The target was a DUF1488 domain-containing protein from Burkholderiaceae.

Target sequence: MPLPSIYLTAPMASTDSEIWFSAFGFGWGYAAYALTPDTLREHLGAADTSHRQLLLAFELNRQRILRAVALCPLPLDGERVTLLPSDL

Starting nanobody, numbered sequentially along the chain: EVQLVESGGGLVQPGGSLTLSCAASGFTVSTYVMAWYRQAPGKKRELVAGINTDGNTVYADSVKGRFTISRDNAKNSVYLQMNSLRAEDTAVYYCAARDPYSYSTSGNSDYWGQGTLVTVSS

Predicted starting complex, target first:
């Protein structure tokens, strides 16, 4: 079995049109993340910054986002981490 | 049993066009998020285009303006119209379906087709 299994929560759109989500896994931990509207538009295929576009772009790129989270070190302080285009 | 069957791949010259088709059985395409992904040799699978249950569409930046995803609910099918094809569009193209109410632990779509090869070469 690969170590560890990591899961993403359902995303939510913030009032600033960021997409907030968390990742968790037994044996891995828990961390909160954000994707900016610009990252979702420029790198993940959203056509505009409407919540429906940003959420669709997230859903269609879940595997890519999960891989990016899995390759980053866990944040030490529990603060929400903004994923950058270079992380994807 | 759920099936997604892609067709329409082939060899085409740069600047040409192809239409890919994805015929679904075992579920209704209008109730799933439908998408096309592609995988070129030595590369990770990447999103090309998607269409949600409300008809909202998403496109990878590399294909915006050249590719169009569409859905025909009467034929229970999804299409990818590919115009102005380039060598970098060469890949195996996969149709995929995701239940919008399911949160896959792996991040994968719920159902995948077998893929259809598109080769863009002079």

All structures were computed rather than measured, so every effect on binding is a prediction.

The first candidate carried N56S in CDR2 and ranked higher than the start, becoming the running best. The asparagine had hydrogen-bonded to the target's Q53 and R52 backbone and rested against its L56, whereas serine only grazed these residues. The contacts did not explain why the smaller side chain was preferred.

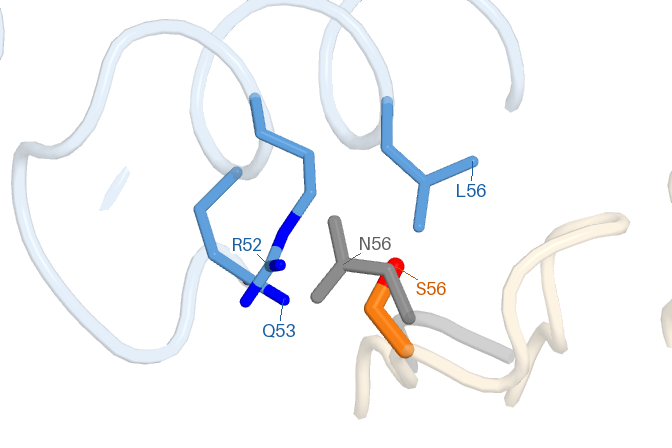
N56S beside target R52, Q53 and L56, with the old side chain in gray, the new one in orange and target residues in blue. The close-ups each come from a single predicted structure, whose polar contacts are dashed; the text counts only contacts that most of the models share.

V58N, also in CDR2, came out far behind in the prediction. Valine had lain against target G45, L56 and L60, and with asparagine the binder could not be placed reliably. A polar amide probably suited this largely nonpolar patch poorly.

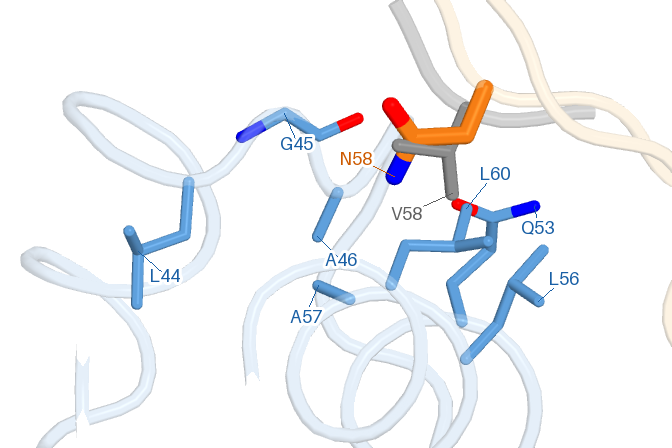
V58N with target G45, L56 and L60.

Together, the CDR3 substitutions R98G and Y103T were predicted to weaken binding greatly. Arginine had formed a salt bridge with target E59 while lying against the like-charged R62, and tyrosine had contacted target T9. No dependable pose emerged, and the costs of shortening the two side chains could not be separated.

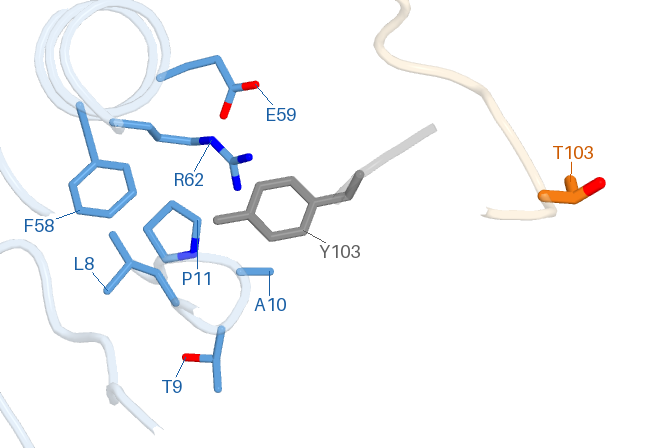
Y103T laid onto the earlier design's pose, near target T9 and A10.

Another CDR3 pair, G107N and N108D, came out ahead and was carried forward. Neither position had held a steady target contact in the running best. Afterwards N107 brushed target Q63, D108 had no consistent partner, and the binder's V58 lost its contact with target L60. These changes did not account for the gain, which could be credited only to the pair.

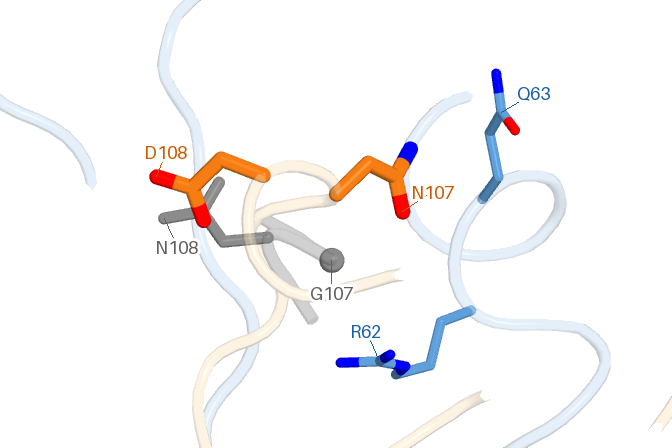
G107N and N108D near target R62 and Q63.

Combining S56W and V58Y in CDR2 gave a candidate that ranked far lower. Serine had skimmed target R52, Q53 and L56, while valine had fitted against target G45 and L56. Two aromatic rings may have crowded this surface, although the modelled complex was too uncertain to show it.

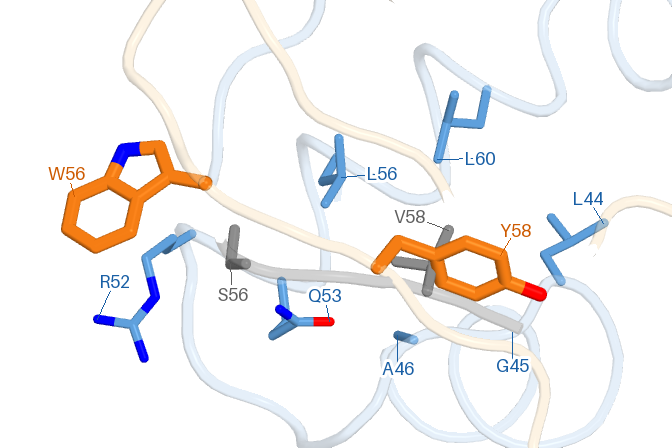
S56W and V58Y with target G45, R52, Q53 and L56.

R98A on its own fell far behind the running best. The arginine had been near the target's positive R62, so removing its charge might have seemed helpful, yet alanine left no reliable pose. The long side chain apparently contributed something that outweighed any repulsion.

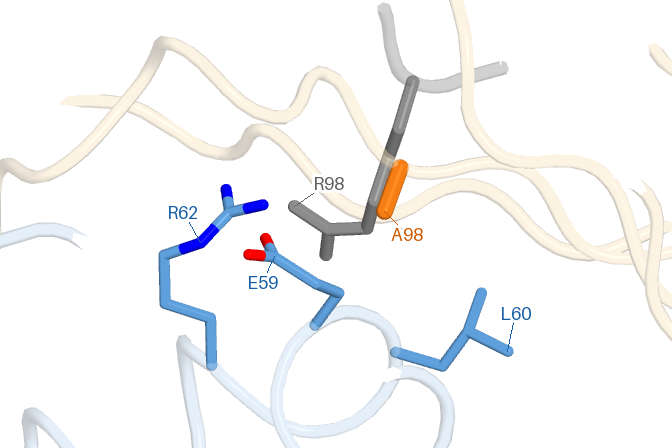
R98A beside target E59, L60 and R62.

D54G in CDR2, made with N107P in CDR3, was predicted to weaken binding sharply. Glycine gave up the aspartate's salt bridge to target R52, and proline lost the light contact with target Q63. New packing elsewhere, of binder V58 on target A57 and L60 and binder R98 on target R62, did not compensate. The lost charge pair was a plausible cause, as was proline's restriction of the loop.

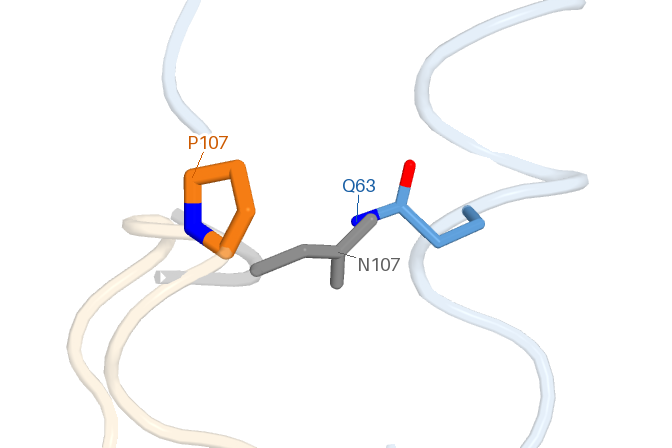
N107P near target Q63.

The charge reversal R98E ranked far lower. It removed the positive charge near target R62 but pressed a glutamate against target E59, probably exchanging one repulsion for a more costly one. Binder K64 gained contact with target G45 without rescuing the candidate.

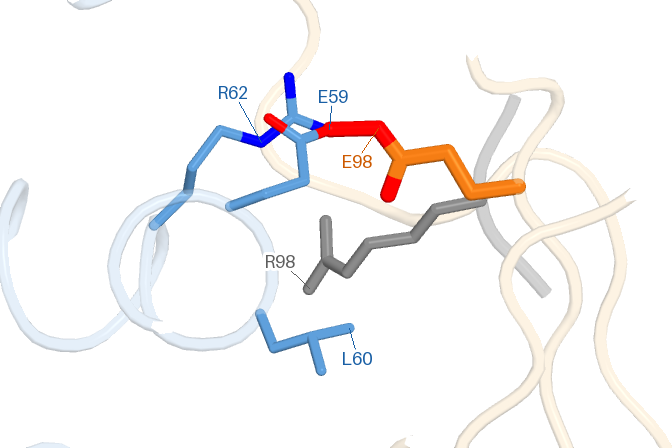
R98E with target E59, L60 and R62.

When D54G was paired with S56N in CDR2, the candidate came out far behind. The salt bridge to target R52 disappeared again, although the restored asparagine leaned on that arginine. Both losses involving D54G pointed to a useful role for the aspartate, but neither isolated it, and this one also undid an earlier favorable substitution.

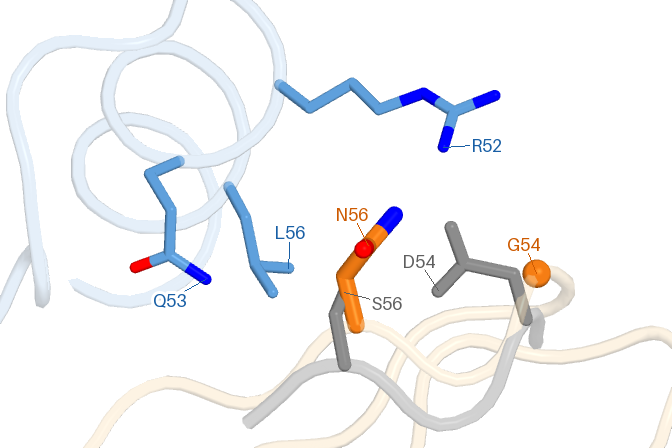
D54G and S56N beside target R52, Q53 and L56.

A large drop in rank followed V58T in CDR2 with R98D in CDR3. Threonine introduced a hydroxyl where valine had met target G45 and L56, and aspartate replaced the arginine near target R62 with a short acid. Either could have been harmful, but no trustworthy pose was available to distinguish them.

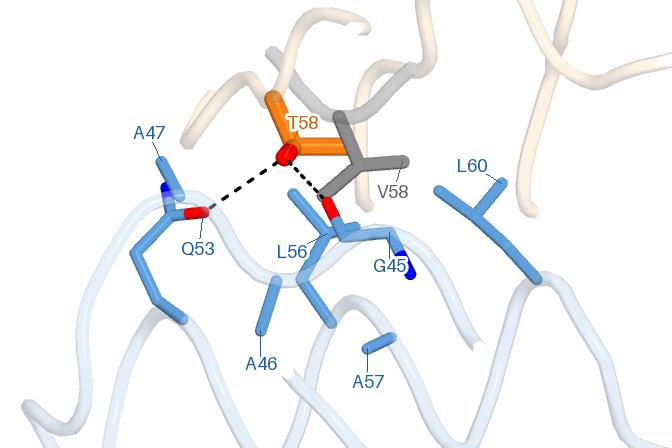
V58T with target G45, L56 and L60.

V33I in CDR1 was predicted to strengthen binding and joined the running best. Valine had touched target L60; isoleucine kept that contact and also reached target L56. Its extra carbon probably filled the space beside these leucines, which lay about one helical turn apart.

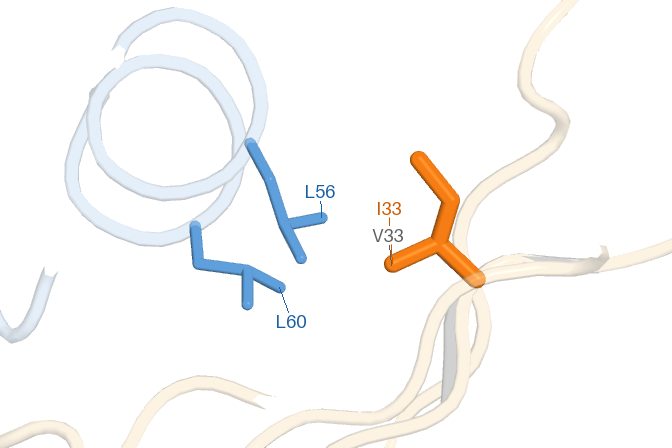
V33I beside target L56 and L60.

On this background, R98G alone ranked lower. In the running best, arginine had formed a salt bridge with target E59 despite the nearby R62. Glycine made only glancing contact with target E59 and L60, and the binder adopted a different pose, suggesting that arginine helped set its orientation.

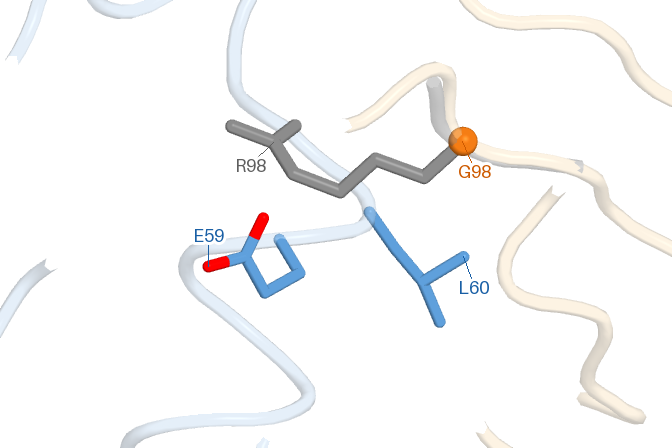
R98G near target E59 and L60, with the old binder laid onto the new pose.

V58N was then tried in the newer running best and again finished far behind. This time asparagine retained the valine's contacts with target G45 and L56, added L60 and hydrogen-bonded to the G45 backbone. Binder I33 and R98 also gained packing against target E59 and R62, respectively. More contacts did not mean a higher rank, perhaps because stripping water from the amide cost more than its hydrogen bond repaid.

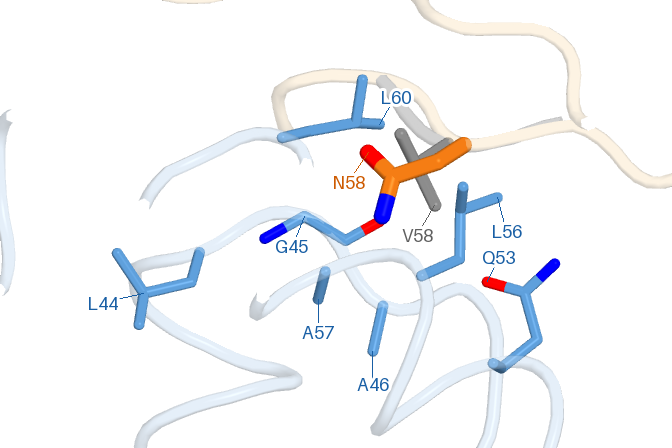
V58N among target G45, L56, A57 and L60.

Y59H in CDR2 left the ranking essentially unchanged and was not retained. Tyrosine and histidine made the same backbone-to-backbone hydrogen bond with target G45. An interaction carried by the main chain would be expected to tolerate such an exchange of side chains.

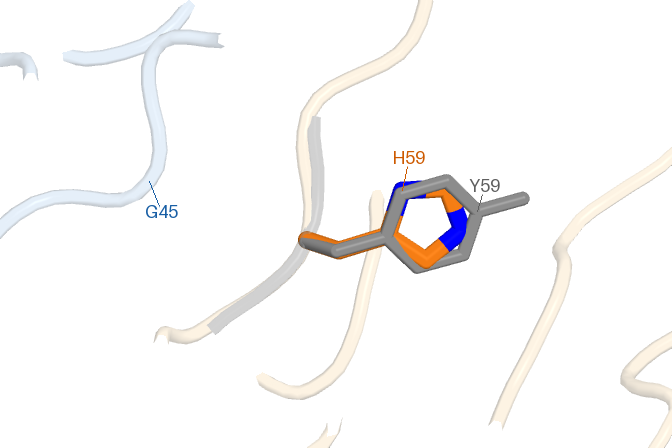
Y59H beside target G45.

With R98W, predicted binding became much weaker. Tryptophan settled against target L60, as did binder V58, but the salt bridge to target E59 was gone. Further along CDR3, T105 lost its contact with target Y7, and N107 its hydrogen bond to the target's L8 backbone. The bulky ring seemed to disturb the loop as well as remove a useful charge.

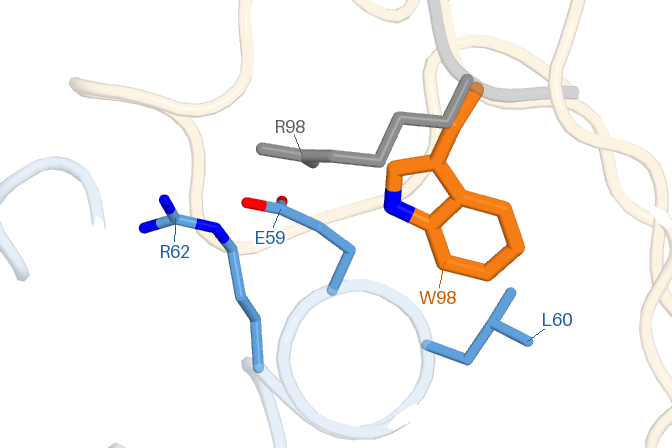
R98W with target E59, L60 and R62.

G50S in CDR2 and T105Q in CDR3 together ranked far lower. Glycine had been just within reach of target L60, and threonine had rested on target Y7. Both replacements were larger and may have fitted poorly, but without a credible pose the cause remained unresolved.

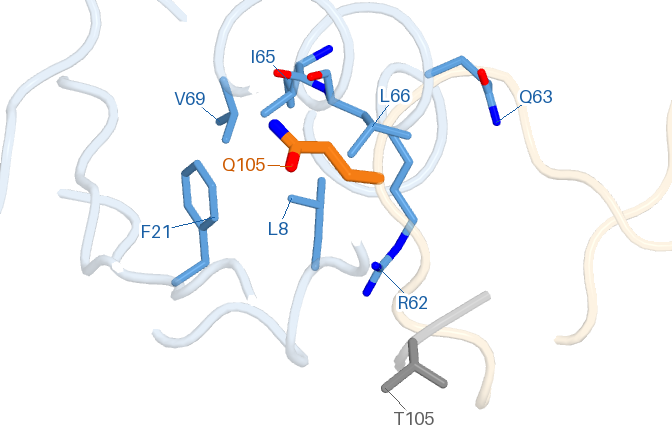
T105Q laid onto the earlier design's pose, near target L8, R62, Q63 and L66.

The best design overall was the V33I candidate, which also carried N56S, G107N and N108D. It ranked far higher than the start, and its interface was predicted with moderate confidence.

Final sequence: EVQLVESGGGLVQPGGSLTLSCAASGFTVSTYIMAWYRQAPGKKRELVAGINTDGSTVYADSVKGRFTISRDNAKNSVYLQMNSLRAEDTAVYYCAARDPYSYSTSNDSDYWGQGTLVTVSS

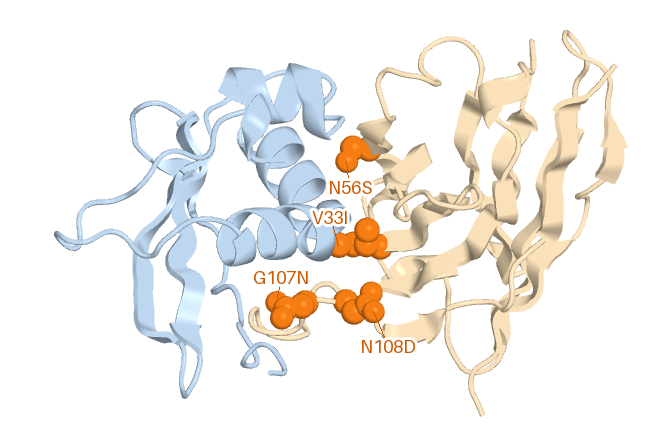
The whole final complex, with the target in pale blue, the binder in pale orange and side chains that differ from the start as orange spheres.

The predictions favored a binder that covered the target's helical L56 and L60 with medium-sized nonpolar side chains: isoleucine at 33, valine at 58 and the framework's L47. Binder N52 added packing on target L56, while binder Y37 hydrogen-bonded to the L60 backbone, although L47, N52 and Y37 were never varied. The binder's backbone at 57 and 59 bonded to target Q53 and G45, respectively, and serine was preferred to asparagine at binder position 56.

Around this patch, the favored arrangement paired opposite charges, binder D54 with target R52 and binder R98 with target E59. The jointly introduced N107 and D108 extended the final interface: N107 hydrogen-bonded to target Q63 and the backbones of I6 and L8 and lay against L66, while D108 contacted Q63.

The clearest things to avoid in the binder were asparagine at 58 and the replacement of R98 by small, acidic or aromatic residues. Glycine at 54, aromatic rings at 56 and 58, proline at 107 and larger residues at 50 and 105 also appeared unfavorable, but were tested only in combination.